The target is a carbohydrate-binding protein with a CBM35 domain, from Actinomycetes.

Target sequence (possibly a single domain): MHAADPANIRVGARVIECPTCVDGSRVGYIGGPNTLAVRVTGVPQAGERTLTVVYETEQPRTLKLAVDDGPVRELTLAGARSWLIPARTSVRLRLPKGACWIRFFNDTGSAPDINTVTVS

Starting binder sequence: DRLRFAAVEIVVRDAEAAFRAFGLSDAEIAKVRRFRLLDGRPAYLYQEDGEIRLFYLTKDGLFVAYRAERRR

The two are predicted to dock like this:
């Protein structure tokens, strides 16, 4: 799914142009007070699933994430060290059956820009 | 993440020919990074000293070049 999907909630984060991204856009300016919540639906059973994030960053940045009000995971992401070369990372997360929010943030700094988020 | 893009279509099918048509020197070509777009198409990035040049094939097999500059 696209991070820029209108079903998702941005607080201060912005949709920006990205010619190397799916549909030509991504969500940037995540960090400090700025956050992104991605809507995940259709989870058939509660359990561990793989979350794959396609992201872009020129310098290594920390991405924090949580499922709903659950525990925060912290990822240090170096990517390809370019705002134009997409990178992927995967993390195992416990998801509830049905729907949830996956919140992306970094309260102490800047996070990478996010193009897509996939649950598998 | 503050980039301004300008696209130029280049009528060639060869990556090195596209680099030279866009004015890259041999030294600059040596610094080009190869990667793939998310749909698998080859793409190429030159990024030095605030100069950004992005090249990738269209689905018709012709190169598009993007020039990008950081905003002030």
């Amino acid at each position: 799914m696209h991070a820029a999907d209108p079903a998702n909630i941005r607080v201060g984060a912005r949709v920006i142009e990205c010619p190397t991204c799916v549909d030509g856009s991504r969500v940037g300016y995540i960090g400090g007070p700025n956050t992104l919540a991605v809507r995940v639906t259709g989870v058939p059973q509660a359990g561990e699933r793989t979350l794959t994030v396609v992201y872009e960053t020129e310098q290594p940045r920390t991405l924090k994430l949580a499922v709903d009000d659950g525990p925060v995971r912290e990822l240090t992401l170096a990517g390809a060290r370019s705002w134009l070369i997409p990178a992927r990372t995967s993390v195992r997360l416990r998801l509830p059956k049905g729907a949830c929010w996956i919140r992306f943030f970094n309260d102490t700094g800047s996070a990478p820009d996010i193009n897509t988020v996939t649950v598998s | 993440d503050r980039l301004r893009f300008a696209a130029v279509e280049i009528v060639v099918r060869d990556a090195e020919a596209a680099f030279r048509a866009f004015g890259l020197s041999d030294a600059e070509i040596a610094k080009v990074r190869r990667f793939r777009l998310l749909d698998g198409r080859p793409a190429y990035l030159y990024q030095e000293d605030g100069e950004i040049r992005l090249f990738y094939l269209t689905k018709d097999g012709l190169f598009v070049a993007y020039r990008a500059e950081r905003r002030r």

All structures and outcomes here are computed, so each verdict reflects a predicted interface rather than a measured affinity.

## Candidate 1

Modeling suggests that L38V/R53A leaves binding about unchanged. The substitutions shorten a binder loop side chain and remove a charge from strand 4. Neither design docks reliably, so contacts cannot be compared, and the starting design remains the incumbent.

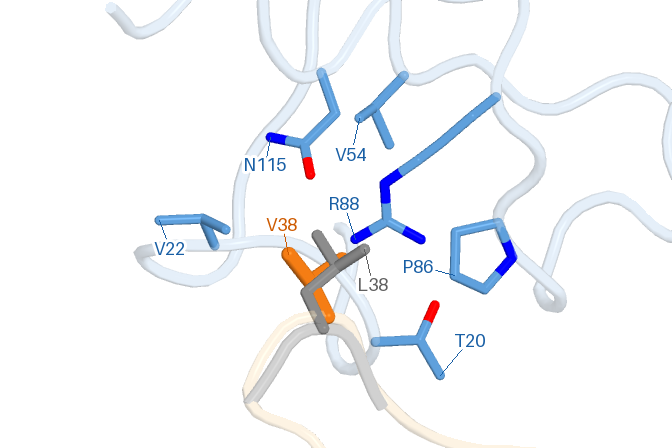
L38V near target Val22, Val54 and Pro86, with the old side chain gray, the new one orange and target residues blue. These views use one predicted model apiece and draw its polar contacts as dashes; a bond that most other predictions lack is treated as absent in the text.

## Candidate 2

F35L: a worse predicted binder. Leucine replaces an aromatic ring on binder strand 2, but the placement is still uncertain and no contact explains the decline. The incumbent stays.

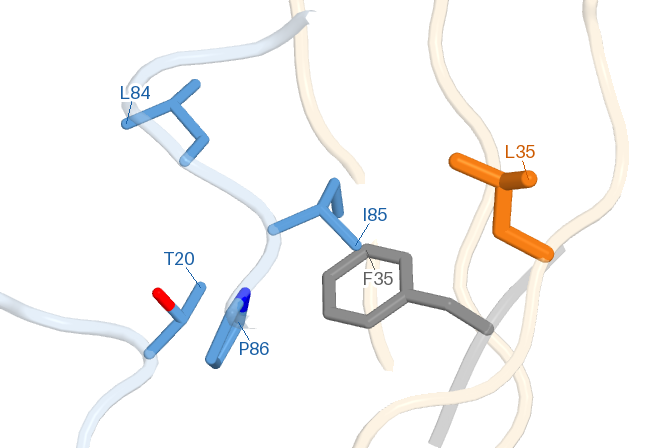
F35L near target Thr20, Leu84, Ile85 and Pro86.

## Candidate 3

For Y56I, the computed verdict is beneficial. The binder now adopts a defined position, with Ile56 on strand 4 against target Pro19. A compact aliphatic side chain may fit this proline better than the larger tyrosine does. This candidate becomes the incumbent.

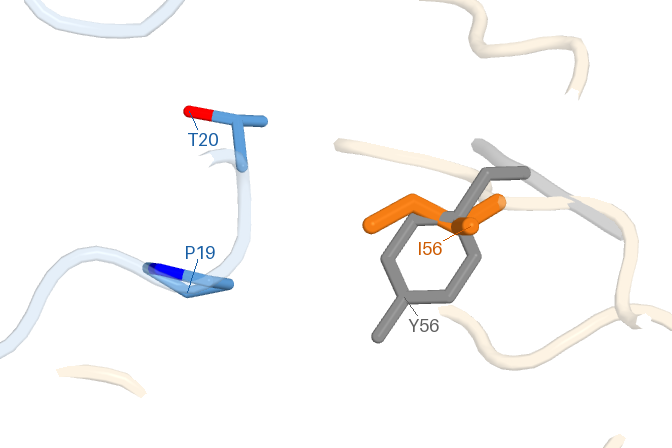
Y56I with target Pro19 and Thr20.

## Candidate 4

The modeled complex suggests that R2Y/L3I/F35L/L38V tightens binding. Binder loop residue Tyr2 keeps arginine's packing against target Tyr29 without its hydrogen bond, and Ile3 on strand 1 still meets target Leu84. Binder Leu35 retains target Ile85 but gives up Thr20 and Pro86, while binder Val38 keeps target Val54 and Pro86 and exchanges Val22 for Ala87.

The binder also shifts. Its Arg41 gains hydrogen bonds to the target backbone at Pro19 and Cys21, and its Asp39 reaches target Val22. Binder Arg33 and Leu45 stop packing against target Ile85, and Arg33 loses its hydrogen bond to the target's Ala80 backbone. The new seating may explain the gain, although no single substitution can be credited. All are carried forward, including F35L, which alone is unfavorable in the starting design.

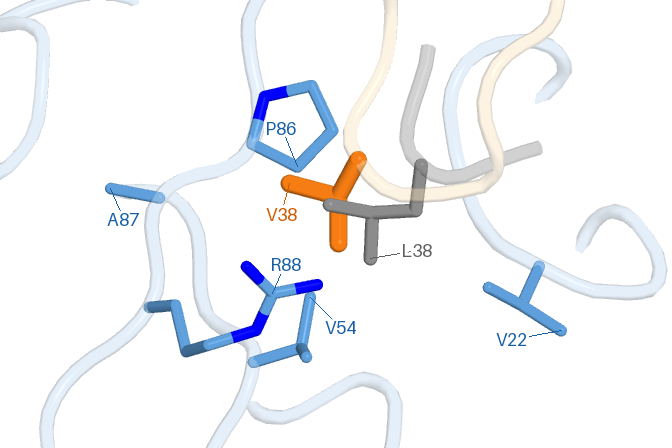
L38V with target Val22, Val54, Pro86, Ala87 and Arg88.

## Candidate 5

R33Y/L35M/R41M/L45T is predicted to be strongly detrimental. In the incumbent, strand 2 residues Arg33 and Leu35 respectively graze and rest on target Ile85. On binder strand 3, Arg41 bonds to the target backbone and Leu45 meets target Leu84. The variant has no dependable placement and is discarded. Methionine's inability to replace the arginine hydrogen bonds is one possible cause.

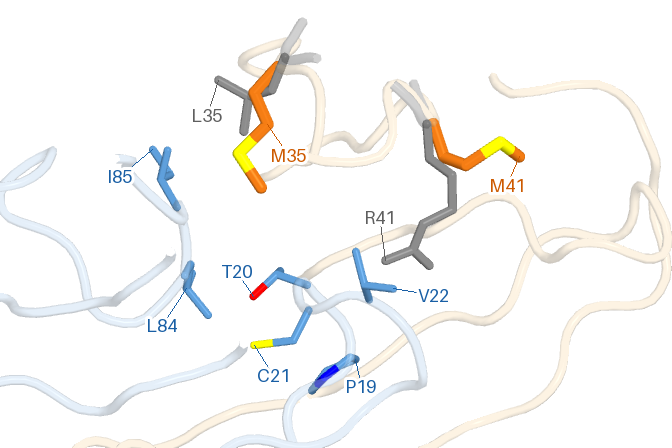
R41M and L35M near target Pro19, Cys21 and Ile85.

## Candidate 6

The model suggests that A68V strengthens binding relative to the incumbent. Alanine on binder strand 5 has no persistent target contact, whereas valine just reaches target Leu84, and binder Ile52 loses its packing there. A little extra nonpolar bulk may suit this spot, though so light a contact is a weak explanation. The substitution is kept.

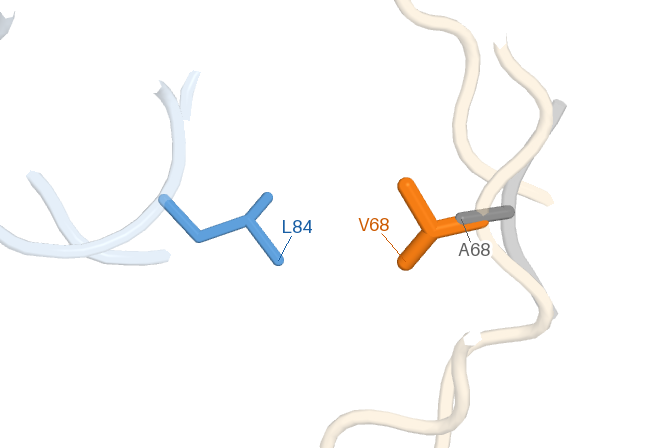
A68V with target Leu84.

## Candidate 7

V11E: a weaker binder in the prediction. Neither side chain at this binder loop position steadily touches the target, yet binder Tyr2 loses contact with target Ile16. The added negative charge presumably acts indirectly. The incumbent is unchanged.

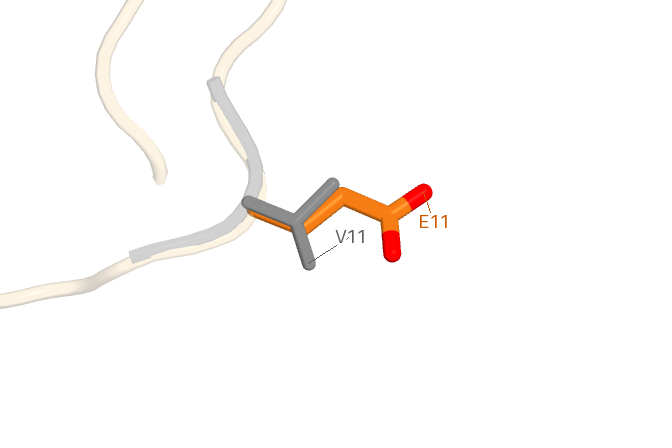
V11E, with no target residue close enough to draw.

## Candidate 8

The computed verdict on I3R/Y66M is strongly detrimental. Binder position 3 leaves target Leu84 for a salt bridge with Glu58 and contact with Trp83, while binder Met66 on strand 5 preserves tyrosine's contact with target Pro19. Binder Val68 settles against target Leu84, but binder Leu45 loses that residue and binder Asp39 loses target Val22. The new ion pair apparently cannot offset the altered packing, though either substitution could be responsible. Neither is kept.

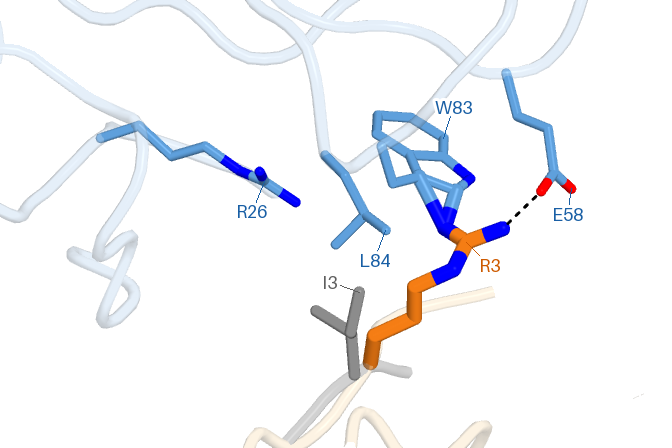
I3R with target Arg26, Glu58, Trp83 and Leu84.

## Candidate 9

The modeled complex suggests that F5Y makes little difference to binding. Both rings, on binder strand 1, lie against target Glu17, Pro19 and Leu84. The added hydroxyl seems tolerated but finds no new partner, and the incumbent keeps Phe5.

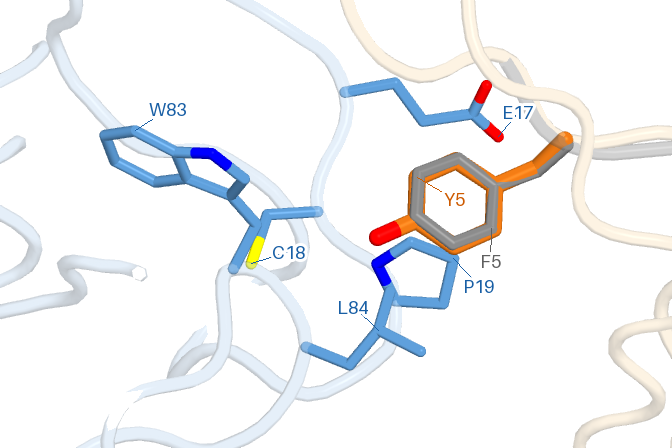
F5Y with target Glu17, Pro19 and Leu84.

## Candidate 10

I52V/V68W: a far worse predicted binder. Both positions, on binder strands 4 and 5, go from brushing target Leu84 to packing against it. However, binder Ile3 loses that leucine, and binder Tyr2 loses its packing with target Ile16 and Tyr29. The bulky indole may displace the binder's N-terminal segment, although its effect is not isolated. The pair is dropped.

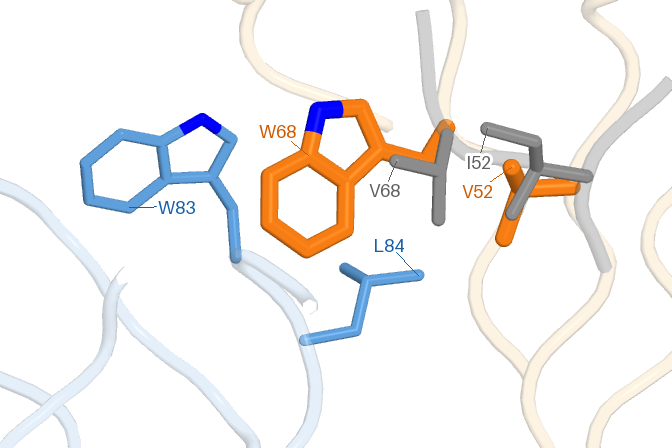
V68W and I52V with target Trp83 and Leu84.

## Candidate 11

For V11E/R53A, the predicted verdict is beneficial. Neither binder position engages the target consistently before or after, and binder Asp39 loses packing with target Val22, so the contacts do not explain the gain. This candidate differs from candidate 7 only by R53A, which therefore helps when Glu11 is present, perhaps through an effect within the binder. Both substitutions enter the incumbent.

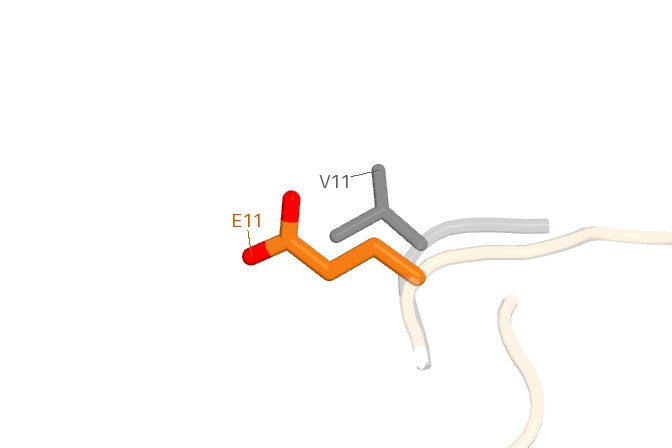
V11E, with no target residue within drawing range.

## Candidate 12

Modeling suggests that D39G loosens binding. The binder's loop aspartate lightly touches target Cys21 and Val22, whereas glycine holds no lasting contact. Binder Ile3 gains target Trp83, but binder Tyr2 loses a hydrogen bond to target Arg26. Glycine may make the loop too flexible, and Asp39 is retained.

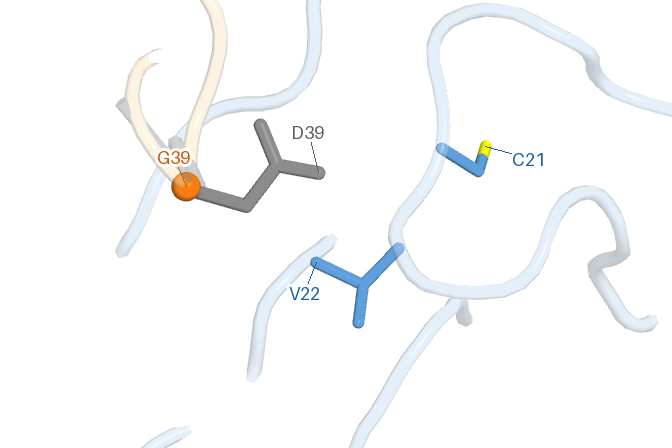
D39G with target Cys21 and Val22.

## Candidate 13

F5H/R41Y: a much poorer binder by prediction. In the incumbent, Phe5 covers target Glu17, Pro19 and Leu84, and binder Arg41 bonds to the backbone of target Pro19 and Cys21. The variant cannot be placed with confidence and is rejected. Histidine is more polar than phenylalanine, and tyrosine lacks arginine's array of hydrogen-bond donors, so either could contribute.

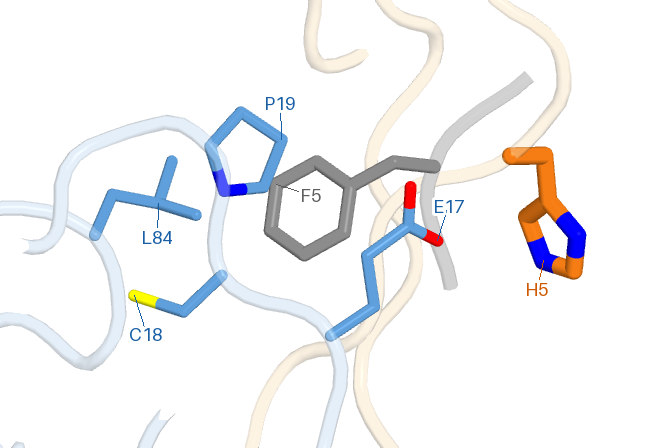
F5H laid onto the incumbent's pose, near target Glu17, Pro19 and Leu84.

## Candidate 14

F5T is computed to be strongly detrimental. Threonine keeps target Pro19 but not Glu17 or Leu84. Binder Tyr2 also loses its hydrogen bonds to target Arg26 and Tyr29, although binder Ile3 gains target Trp83. Since tyrosine is tolerated at position 5, a large aromatic ring probably helps seat this segment. Phe5 stays.

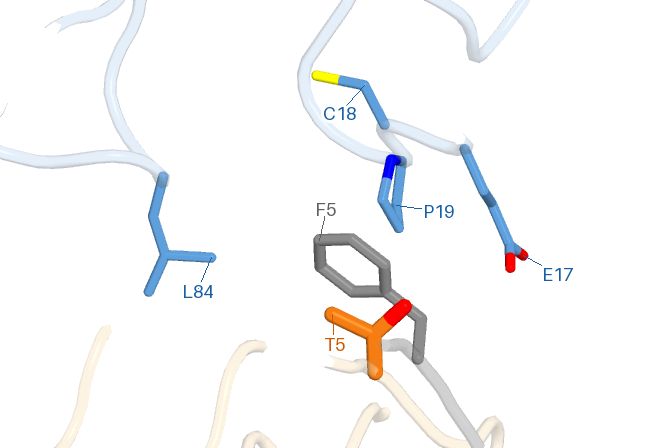
F5T with target Glu17, Cys18, Pro19 and Leu84.

## Candidate 15

The modeled complex suggests that Y2D weakens binding. In the incumbent, Tyr2 nestles against target Ile16, Tyr29 and Trp83, hydrogen-bonds to Arg26 and Asp113, and makes a backbone hydrogen bond with Tyr29. Aspartate offers only a hydrogen bond to target Tyr29, while binder Ile3 picks up target Trp83. The short carboxylate seems unable to match tyrosine's combination of nonpolar surface and polar reach, and is not adopted.

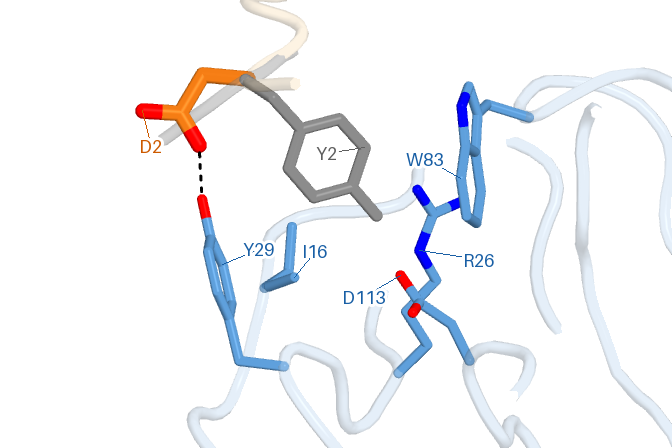
Y2D with target Ile16, Arg26, Tyr29, Trp83 and Asp113.

## Candidate 16

R33Y/I56E: expected to bind far worse. The incumbent's Arg33 only skims target Ile85, whereas its Ile56 sits against target Pro19 and Thr20. The variant has no reliable binding mode and is set aside. Burying a carboxylate beside proline is a plausible cause, but R33Y, also present in candidate 5, cannot be excluded.

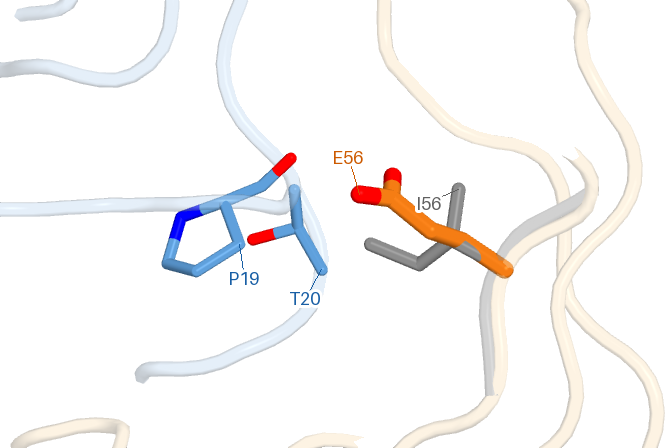
I56E laid onto the incumbent's pose, near target Pro19 and Thr20.

## Candidate 17

For R70W, the computed verdict is essentially inconsequential. This position on binder strand 5 trades a salt bridge with target Glu58 for packing against Trp83, while binder Ile3 loses target Leu84. The gain and losses may roughly cancel, and the incumbent stands.

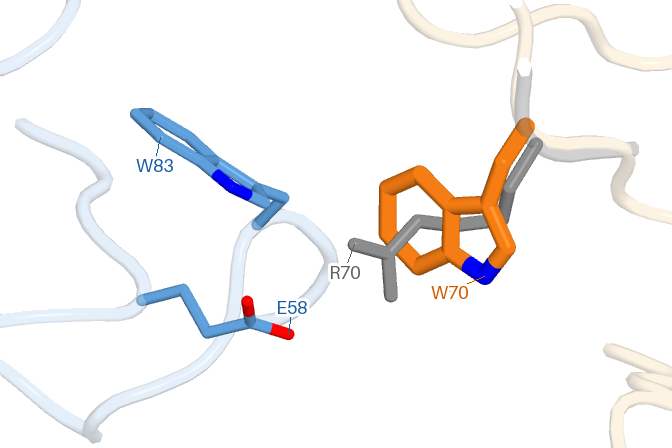
R70W with target Glu58 and Trp83.

## Candidate 18

The model suggests that L54I/R70V tightens binding. Binder Ile54 on strand 4 meets target Thr20, as leucine does. Binder Val70 gives up the salt bridge to target Glu58 and only brushes Trp83 and Leu84. Elsewhere, binder Ile3 gains target Trp83, binder Phe5 exchanges target Glu17 and Leu84 for Cys18, and binder Leu45 loses target Leu84. The salt bridge again appears dispensable, and the benefit may come from repacking. The substitutions are carried forward together, their separate contributions unknown.

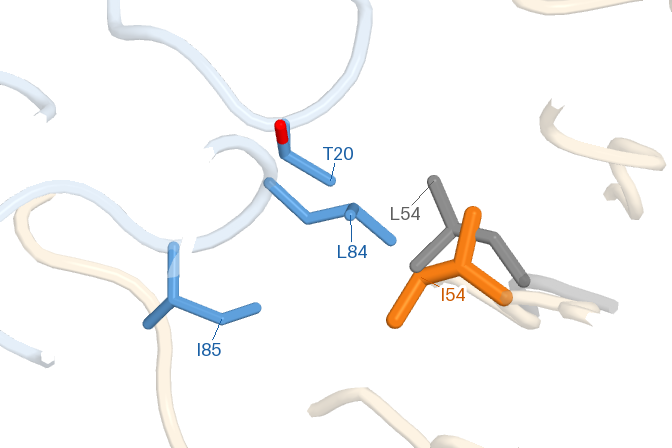
L54I with target Thr20, Leu84 and Ile85.

## Candidate 19

R41L/Y66F: a far weaker predicted binder. Leucine cannot form binder Arg41's hydrogen bonds to the backbone of target Pro19 and Cys21, and phenylalanine removes the hydroxyl from binder Tyr66, which lies against target Pro19. No trustworthy docking results, and the incumbent is retained. Every candidate replacing Arg41 shares this fate, suggesting an anchoring role, though none changes it alone.

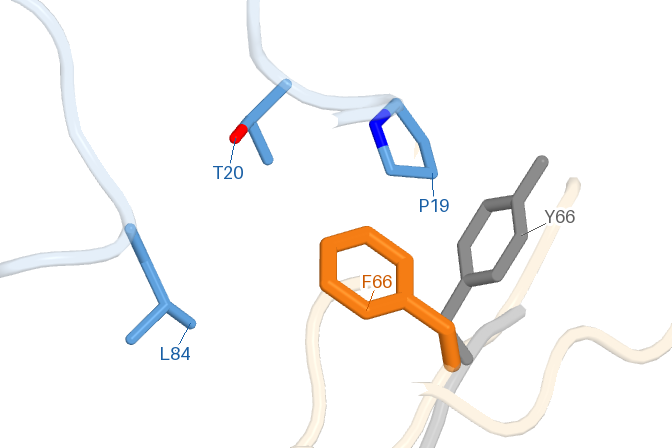
Y66F laid onto the incumbent's pose, near target Pro19, Thr20 and Leu84.

## Final design

Candidate 18 is the best overall, with a confidently modeled interface and far better predicted binding than the starting design. It carries R2Y/L3I/V11E/F35L/L38V/R53A/L54I/Y56I/A68V/R70V.

Final binder sequence: DYIRFAAVEIEVRDAEAAFRAFGLSDAEIAKVRRLRLVDGRPAYLYQEDGEIAIFILTKDGLFVAYRVEVRR

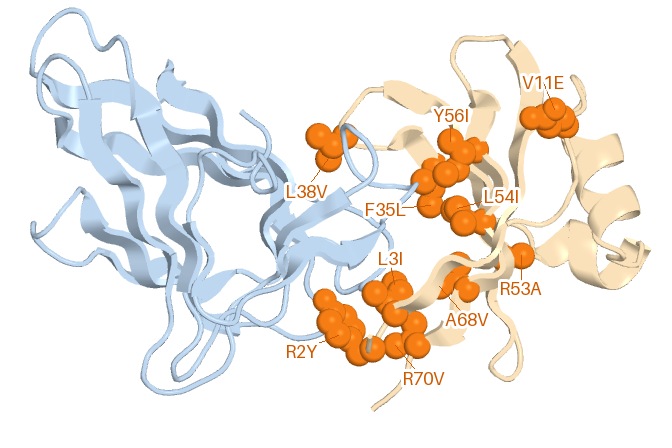
The final complex, with the target pale blue, the binder pale orange and side chains that differ from the start as orange spheres.

The predictions favor a largely nonpolar sheet face covering the target loops around Pro19 and Leu84. At target Pro19 and Thr20, this means aromatic residues at binder positions 5 and 66 and aliphatic ones at 37, 54 and 56, with the most direct evidence for Phe5 and Ile56. Along target Trp83 to Ala87, modest aliphatic side chains are favored: binder Ile3, Leu35, Val38, Ile52 and Val68.

The favored polar contacts come from binder Tyr2, which combines ring packing with hydrogen bonds to target Arg26, Tyr29 and Asp113, and binder Arg41, which engages the target backbone at Pro19 and Cys21. Binder Asp1 adds a salt bridge to target Arg14 and a hydrogen bond to Tyr29, though its importance is untested, and binder Val38 makes a backbone hydrogen bond with target Arg88.

The predictions disfavor small polar residues at binder positions 2 and 5 and glycine at 39. Less certainly, because the evidence comes from combined substitutions, they also disfavor replacing Arg41, placing charge at 3 or 56, and enlarging 68 to tryptophan. A salt bridge to target Glu58 offers no evident predicted advantage over nonpolar packing.